Reading an antibody interface on a valine--tRNA ligase

A glutamine sits in the middle of this site, within reach of both greasy and polar antibody side chains, on a mostly helical surface dotted with acidic residues. The target is valine--tRNA ligase from Gammaproteobacteria, possibly just one domain of it. All structures here are modelled, so every effect on binding is a prediction, not a measurement.

Target sequence: MADLIDKEAELARLAKEVAKLDKDISLAEGKLNNPKFTDKAPAEIIAKEQEKLAQAQQAKEKLLQHKVRIETL

Starting antibody Fv: VH: EVKLVESGGGLVQPGGSLKLSCATSGFSFKYTWMYWVRQNSEKRLEWVAFILEYGGNSFYADIVKGRFTISRDNAKNTLYLQMSRLKSEDTAMYYCTRQQLVRSPSGKLVPIFADWGQGTLVTVSA VL: DIQMTQTTSSLSASLGDRVTISCRASQDIKNWLNWYQQKPDGTVKLLIFYASELHSGVPSRFSGSGSGTDYSLTISNLEQEDIATYFCQQIVRIRFTFGGGTKLEIL

Folding the sequences together gives this model.
Amino acid sequence: MADLIDKEAELARLAKEVAKLDKDISLAEGKLNNPKFTDKAPAEIIAKEQEKLAQAQQAKEKLLQHKVRIETL
Amino acid sequence: EVKLVESGGGLVQPGGSLKLSCATSGFSFKYTWMYWVRQNSEKRLEWVAFILEYGGNSFYADIVKGRFTISRDNAKNTLYLQMSRLKSEDTAMYYCTRQQLVRSPSGKLVPIFADWGQGTLVTVSA
Amino acid sequence: DIQMTQTTSSLSASLGDRVTISCRASQDIKNWLNWYQQKPDGTVKLLIFYASELHSGVPSRFSGSGSGTDYSLTISNLEQEDIATYFCQQIVRIRFTFGGGTKLEIL
């Protein structure tokens, strides 16, 4: 009973975190896939977007791995 | 240890096709921007195509746009270059390289290309 | 596109010498420039990033300098292993470009 409640609460928390990361990923991808941005922005600005995207993707992957572990409890 | 190994080069006639592969290991391939850079007989280096991390968009040099397709297989840690309608000016050594971002002492986030494969030779000749 | 020019295509020097290889950009690149070494067997290595920063594992006899449109790679106390071609690369824009290379031979 307590373990089931903790599991459901943790899965809900992870879903919210993944949704937030999905929004961050979508915004960064939108910029990096826009020729107006990539052709004109300084390399430093592009590199910062690249870093944001990579960090958000890696964070999402870790959360999804954790979600799978919790689902199999 | 980072490794990048190109293959698939060879002799081909104008108008022909060739598919290059770059097998990689030793880094997080799926989170890395991957590049094809070529070197012609005059020793000039030029980027040909690159692909963003994961399954992101691809970018092409104007002189290969519409003829070359870059792709990646993240499960196999392998980068590809499909070349079609080859021309004599496509004759070059084709290198696979990855982009890294490093910080300067002043905090600038700088793209570098520290790891290159040995190259695979493409010769387009009648 | 930003053009990178290495006007010296070939350079000869003796062991122990100090040499300077020049690179000029068609516009101000604000130190967004890397230097590469290509050995005769084709092996490419990064030497210098951001105009003057030594890449990890590169001997301290290599140094980079310059600003604006004019940049230099200096190799002090030349060794046999420094036989190579040296390329500059601008990284100001995502569509980077290389200089034409400077081949270094040791007499």
């Amino acid at each position: 009973m307590a373990d089931l409640i903790d599991k459901e609460a943790e899965l809900a928390r992870l879903a919210k975190e993944v949704a937030k990361l999905d929004k961050d990923i979508s915004l960064a991808e939108g910029k990096l896939n826009n020729p107006k941005f990539t052709d004109k922005a300084p390399a430093e600005i592009i590199a910062k977007e690249q870093e944001k995207l990579a960090q958000a993707q890696q964070a999402k992957e870790k959360l999804l791995q954790h979600k799978v572990r919790i689902e199999t409890l | 240890e980072v490794k990048l190994v190109e293959s698939g080069g060879g002799l081909v006639q104008p108008g022909g096709s060739l598919k290059l592969s770059c097998a990689t290991s030793g880094f997080s391939f799926k989170y890395t921007w991957m590049y094809w850079v070529r070197q012609n007989s005059e020793k000039r280096l030029e980027w040909v195509a690159f692909i963003l991390e994961y399954g992101g968009n691809s970018f092409y040099a104007d002189i290969v746009k519409g003829r070359f397709t870059i792709s990646r297989d993240n499960a196999k840690n392998t980068l590809y270059l499909q070349m079609s309608r080859l021309k004599s000016e496509d004759t070059a050594m084709y290198y696979c390289t990855r982009q890294q971002l490093v910080r300067s002492p002043s905090g600038k986030l700088v793209p570098i290309f520290a790891d290159w494969g040995q190259g695979t030779l493409v010769t387009v000749s009648a | 596109d930003i053009q990178m020019t290495q006007t010296t295509s070939s350079l000869s020097a003796s062991l122990g010498d100090r040499v300077t290889i020049s690179c000029r950009a068609s516009q101000d690149i604000k130190n967004w420039l890397n230097w590469y070494q290509q050995k005769p067997d084709g092996t490419v290595k990064l030497l210098i990033f951001y105009a003057s920063e030594l890449h990890s594992g590169v001997p301290s006899r290599f140094s980079g300098s310059g600003s604006g449109t004019d940049y230099s790679l200096t190799i002090s106390n030349l060794e046999q292993e420094d036989i190579a071609t040296y390329f500059c690369q601008q990284i100001v824009r995502i569509r980077f470009t290389f200089g034409g290379g400077t081949k270094l031979e040791i007499l």

Numbering runs sequentially along each chain. Binder residues carry the label VH or VL, and unlabelled ones, like that central Gln50, belong to the target. Each mutant is made from, and compared with, the best design so far, called the working design.

Q: What happens with VH Asn57Arg in CDR-H2 and VH Ala114Gly in CDR-H3?

A: Predicted binding is much stronger, and this becomes the working design. The asparagine touches and hydrogen-bonds only to Asn33. The longer arginine lies across Asn33 and Pro35 and hydrogen-bonds to Thr38 and the Leu32 backbone. VH position 114 makes no lasting contact, so arginine is the likelier cause, though this pair cannot establish that.

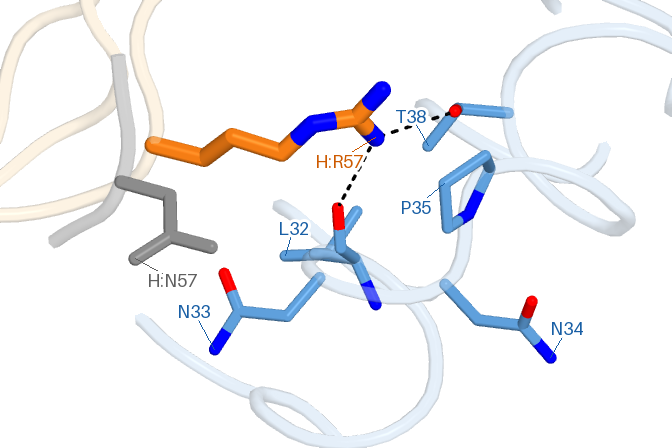
VH Asn57Arg near Leu32, Asn33, Pro35 and Thr38, with the old side chain gray, the new one orange and target residues blue. Each close-up shows one of several predicted models, with close polar atoms joined by dashes; some don't hold up in repeat predictions, and the text doesn't count them.

Q: How do VH Arg103Tyr in CDR-H3 and VL Ile94Met in CDR-L3 fare?

A: The modelled interface deteriorates sharply. Tyrosine turns a salt bridge with Glu51 into a hydrogen bond, while flexible methionine keeps the isoleucine's contact with Ile46 and adds Thr38. Either edit could be responsible.

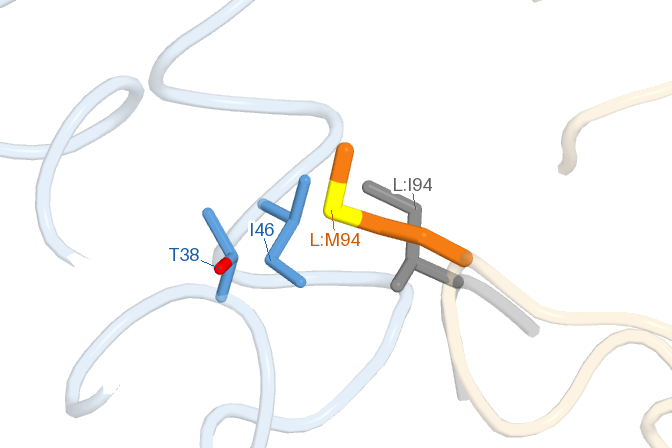
VL Ile94Met beside Thr38 and Ile46.

Q: What about VH Arg57Asn with VH Lys108Ser in CDR-H3?

A: This mutant is far less likely to bind, by the model. It has no reliable docked position to inspect. The edits remove the arginine that reaches Leu32 and Thr38 and the lysine that pairs with Glu44.

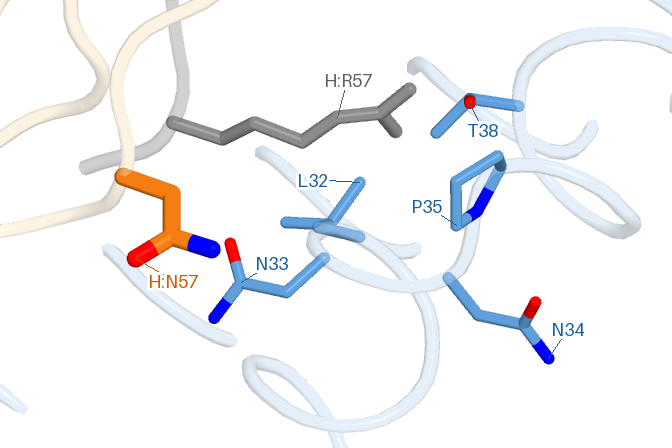
VH Arg57Asn near Leu32, Asn33 and Thr38.

Q: What does VH Tyr31His do in CDR-H1?

A: It is predicted to destabilize the complex greatly. Tyrosine rests against Gln57 and Gln58 and hydrogen-bonds to Glu61, whereas histidine keeps only Gln58. The larger ring and its hydroxyl probably span this stretch of helix more readily.

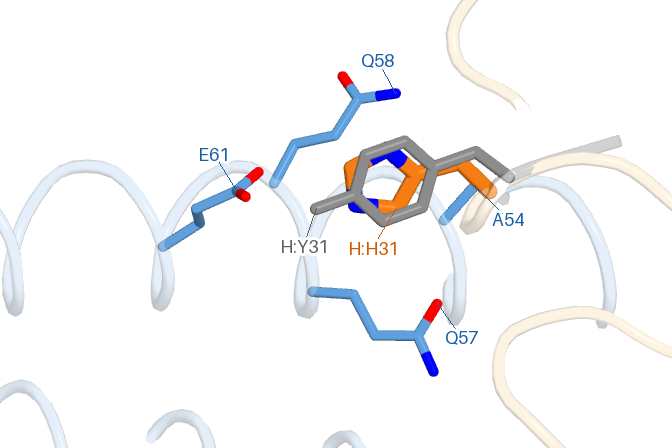
VH Tyr31His beside Gln57, Gln58 and Glu61.

Q: Where do VH Arg57Lys and VL Arg93Phe, in CDR-L3, take us?

A: They come out far behind in the prediction, with no trustworthy placement. Lysine keeps the charge but lacks arginine's broad hydrogen-bonding tip. Phenylalanine puts a greasy ring where VL Arg93 only grazes Asp39, Lys40, Ala41 and Ala43.

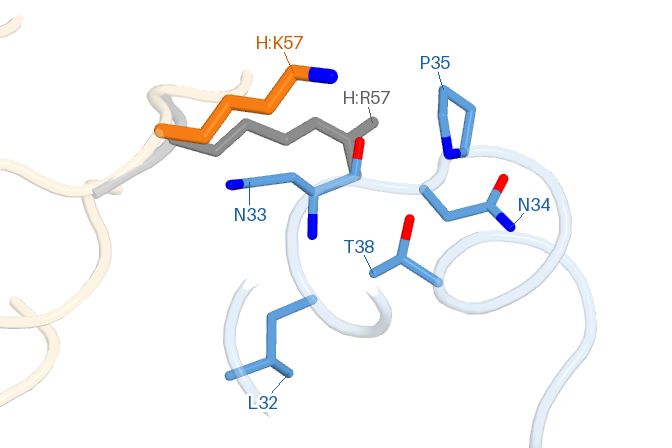
VH Arg57Lys near Leu32, Asn33 and Thr38, with the mutant laid onto the earlier design's pose.

Q: And VH Arg57Lys with its CDR-H2 neighbor VH Tyr54Ile?

A: Predicted binding is weaker. Isoleucine still meets Gln57, as the tyrosine does, but lysine touches only Asn33, losing Pro35 and the bonds to Leu32 and Thr38. Positive charge alone seems insufficient, although the isoleucine may contribute.

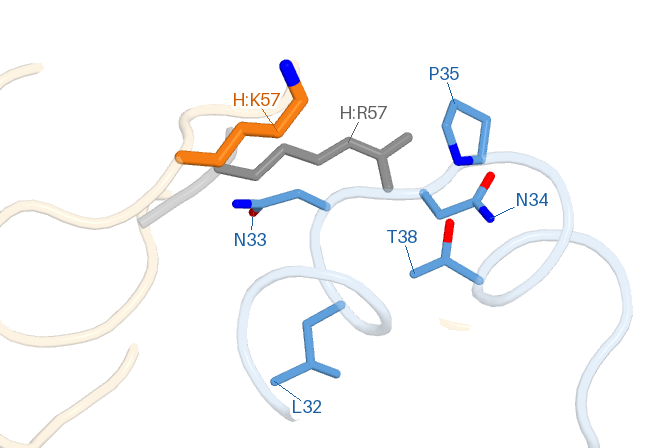
VH Arg57Lys beside Leu32, Asn33, Pro35 and Thr38.

Q: What follows from VH Leu52Glu in CDR-H2?

A: The model finds binding far less likely and cannot settle on a pose. The leucine only brushes Leu32, but a carboxylate beside that hydrophobic side chain would plausibly shed water without gaining a partner.

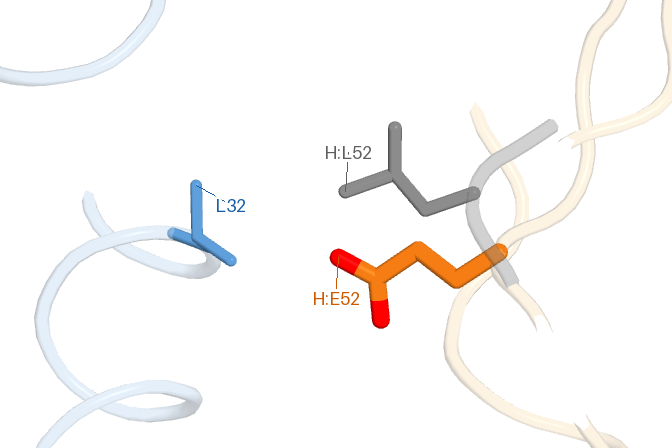
VH Leu52Glu near Leu32.

Q: How does VH Arg57Asn do alongside VL Glu53Asn in CDR-L2?

A: The pair comes out behind in the prediction. VL position 53 has no sustained contact before or after. VH Asn57 reaches only Asn33, and closer contact between VH Leu52 and Leu32 apparently does not compensate.

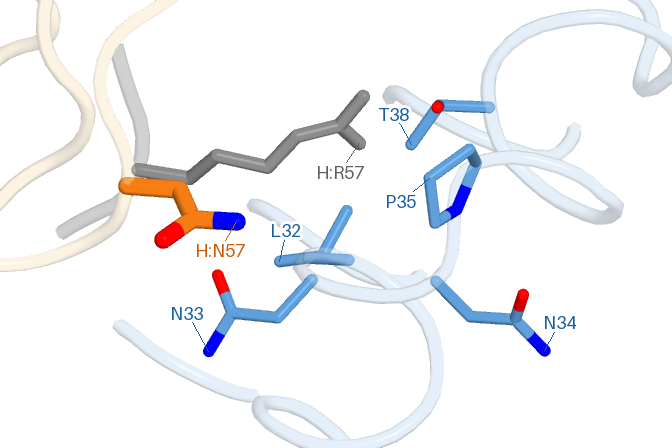
VH Arg57Asn beside Leu32, Asn33, Pro35 and Thr38.

Q: What if VH Tyr31His comes with VH Arg103Ser?

A: The modelled interface deteriorates. This time histidine keeps the tyrosine's contacts with Gln57, Gln58 and Glu61, while serine gives up the Glu51 salt bridge. The setback is smaller than with histidine alone, so we cannot assume the lost bridge causes it.

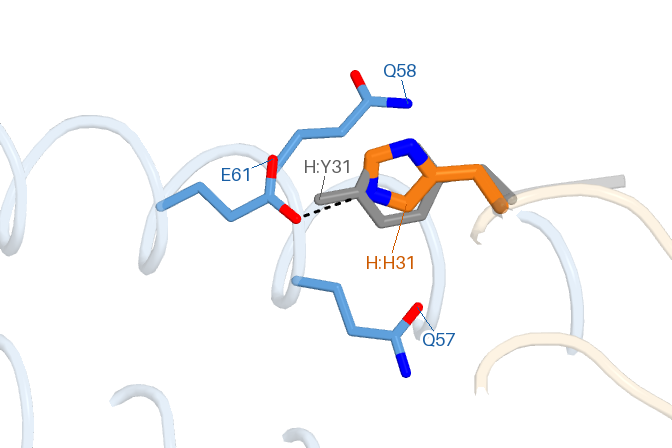
VH Tyr31His beside Gln57, Gln58 and Glu61.

Q: What does VH Arg57Asn do by itself?

A: Predicted binding is much weaker. Asparagine touches and hydrogen-bonds to Asn33 but misses Leu32, Pro35 and Thr38. Because VH Gly114 stays, this mutant isolates the arginine's value, which probably comes from its reach and its hydrogen-bond donors.

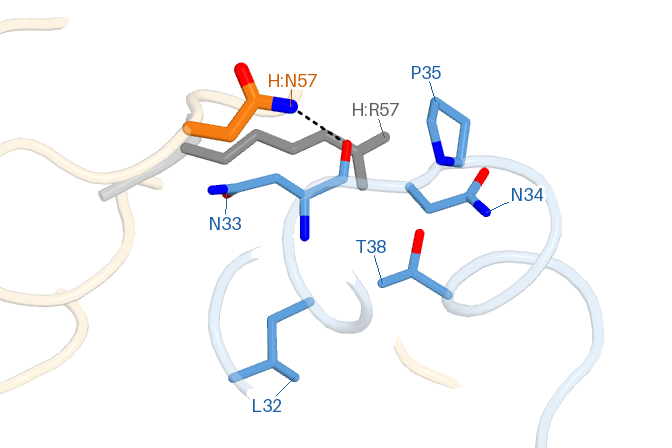
VH Arg57Asn near Leu32, Asn33, Pro35 and Thr38.

Q: What is the effect of VH Glu53Gln in CDR-H2?

A: It is predicted to stabilize the complex and joins the working design. Both side chains lie against Leu53, so contacts do not explain the gain. A neutral amide may be easier than a charge to place beside leucine on an acid-rich surface.

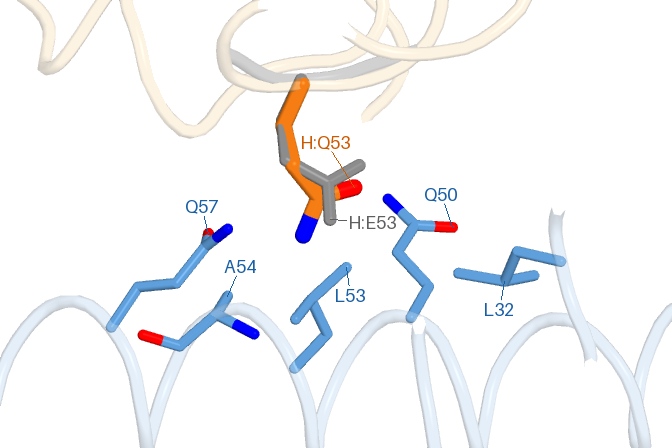
VH Glu53Gln near Gln50, Leu53 and Gln57.

Q: What about VH Arg57Asn with VL Trp32Tyr in CDR-L1?

A: Binding is less likely, by the model. Asparagine hydrogen-bonds to Asn33, again leaving Thr38 and the Leu32 backbone without their arginine partner. The VL ring shifts from Glu44 to Ala43, an effect we cannot weigh separately.

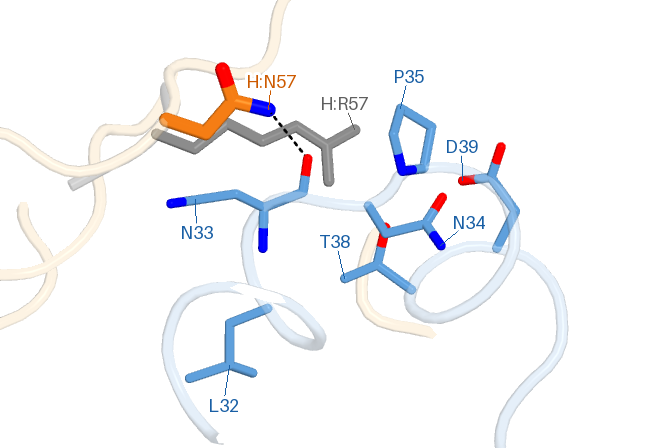
VH Arg57Asn beside Leu32, Asn33 and Thr38.

Q: How do VH Trp33Arg in CDR-H1, VH Arg57Ser and VH Leu109Thr in CDR-H3 fare together?

A: They fall far behind in the prediction, and the pose is uncertain. A charge replaces the ring covering Leu32, Ile46 and Gln50. Serine is probably too short to bridge Leu32 and Thr38, and threonine offers less hydrophobic surface to Ala47, Lys48 and Glu51. No single edit can be blamed.

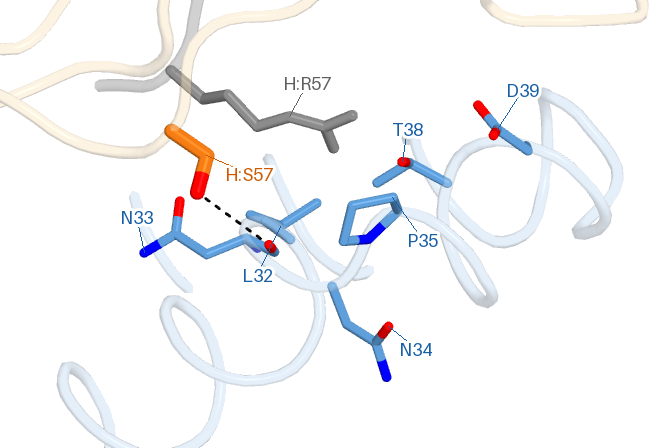
VH Arg57Ser near Leu32, Asn33 and Thr38.

Q: What happens in CDR-H3 with VH Leu101Ser and VH Arg103Glu?

A: The modelled interface deteriorates badly. Serine merely skims Ala47 and Gln50, where leucine sits snugly. Glutamate loses the Glu51 contact and may be repelled by that like charge.

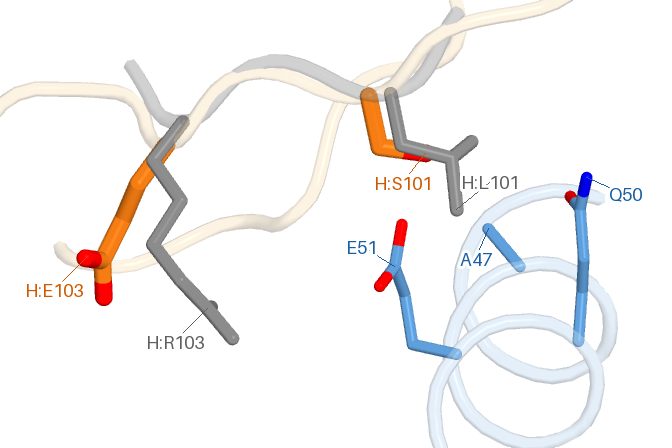
VH Leu101Ser and VH Arg103Glu near Ala47, Gln50 and Glu51.

Q: And VH Tyr54Phe, VH Leu101Arg and VL Arg93Leu?

A: These are predicted to destabilize the complex severely, leaving no dependable pose. The ring against Gln57 loses its hydroxyl, a bulky charge replaces the leucine at Ala47 and Gln50, and VL loses the arginine that here bonds to the Lys40 backbone. Crowding over Ala47 is one possible cause.

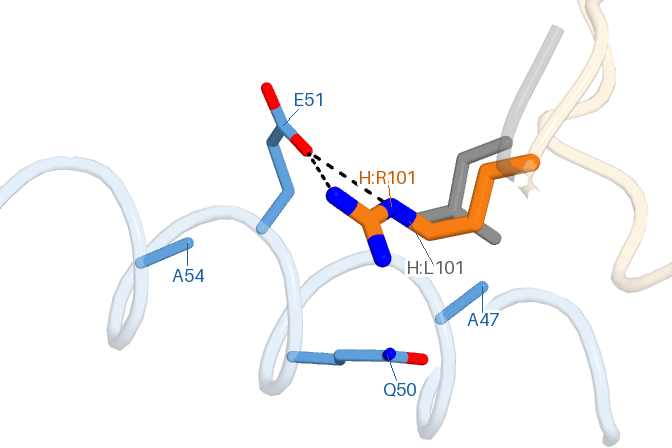
VH Leu101Arg near Ala47, Gln50 and Glu51.

Q: What comes of VH Arg103Thr, VH Lys108Gly and VL Trp32Val?

A: The mutant comes out ahead in the prediction, and all three edits enter the working design. The Glu51 salt bridge disappears, as do the lysine's faint touch and the tryptophan's firmer contact on Glu44. No replacement holds a contact, so the contacts leave the gain unexplained. Evidently the model can do without that bridge.

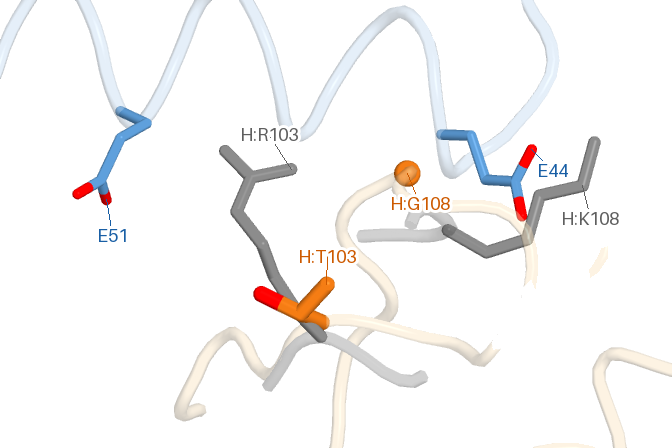
VH Lys108Gly and VH Arg103Thr near Glu44 and Glu51.

Q: What does VH Pro111Tyr do in CDR-H3?

A: Predicted binding is essentially unchanged, and proline stays. Tyrosine keeps the Ala43 contact, adds Ala47, and hydrogen-bonds to Gln50 and the Ala47 backbone. However, VH Leu101 loses Ala47, so the gains may simply be offset.

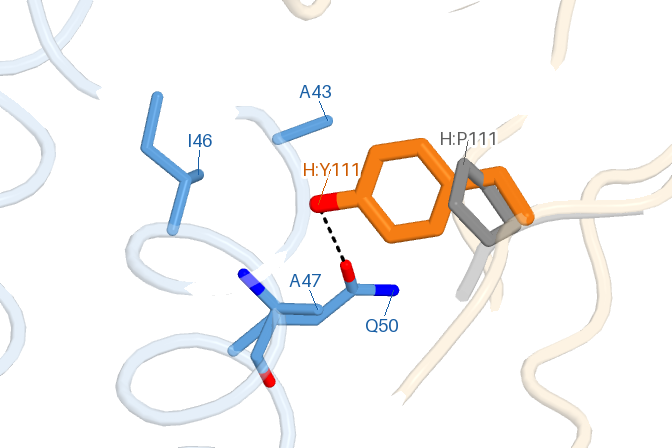
VH Pro111Tyr beside Ala43, Ala47 and Gln50.

Q: How do VH Gln53His, VH Ser104Arg in CDR-H3 and VL Arg93Lys fare?

A: Predicted binding is weaker. Histidine keeps Leu53 and adds a hydrogen bond to Gln57, and arginine forms a salt bridge with Glu44, which serine hardly reaches. Lysine still touches Lys40 but loses the bond to its backbone. That loss may matter, but the edits are not separated.

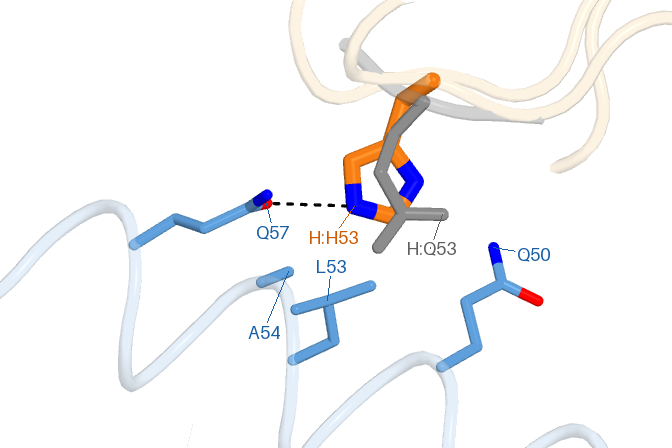
VH Gln53His near Gln50, Leu53 and Gln57.

The best design overall carries VH Glu53Gln, VH Asn57Arg, VH Arg103Thr, VH Lys108Gly, VH Ala114Gly and VL Trp32Val. It comes out far ahead of the start in the prediction, with a confidently modelled interface.

Final sequence: VH: EVKLVESGGGLVQPGGSLKLSCATSGFSFKYTWMYWVRQNSEKRLEWVAFILQYGGRSFYADIVKGRFTISRDNAKNTLYLQMSRLKSEDTAMYYCTRQQLVTSPSGGLVPIFGDWGQGTLVTVSA VL: DIQMTQTTSSLSASLGDRVTISCRASQDIKNVLNWYQQKPDGTVKLLIFYASELHSGVPSRFSGSGSGTDYSLTISNLEQEDIATYFCQQIVRIRFTFGGGTKLEIL

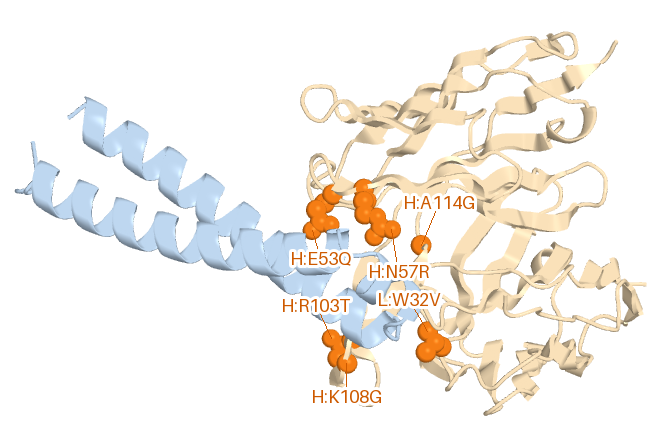
The final complex, with the target pale blue, the binder pale orange and side chains that differ from the start as orange spheres.

So what does this target want? The predictions most clearly favor arginine at VH 57, bonding to Thr38 and the Leu32 backbone, and tyrosine at VH 31, spanning Gln57, Gln58 and Glu61. They also prefer neutral glutamine to glutamate at VH 53, beside Leu53.

The favored design covers Ile46, Ala47 and Gln50 with hydrophobic side chains: VH Trp33, VH Leu101, VH Leu109 and VL Ile94, all changed only alongside other edits. Polar links complete the interface: VH Gln99 to Gln50, VH Lys30 to Glu61, VL Arg95 to Asp39, VL Arg93 to the Lys40 backbone, and VL Val92 to Ala43, backbone to backbone.

The predictions argue against shortening VH Arg57, putting histidine at VH 31, or placing an acid at VH 52 near Leu32. They show no need for salt bridges to Glu44 or Glu51, and they do not reward extra contacts for their own sake.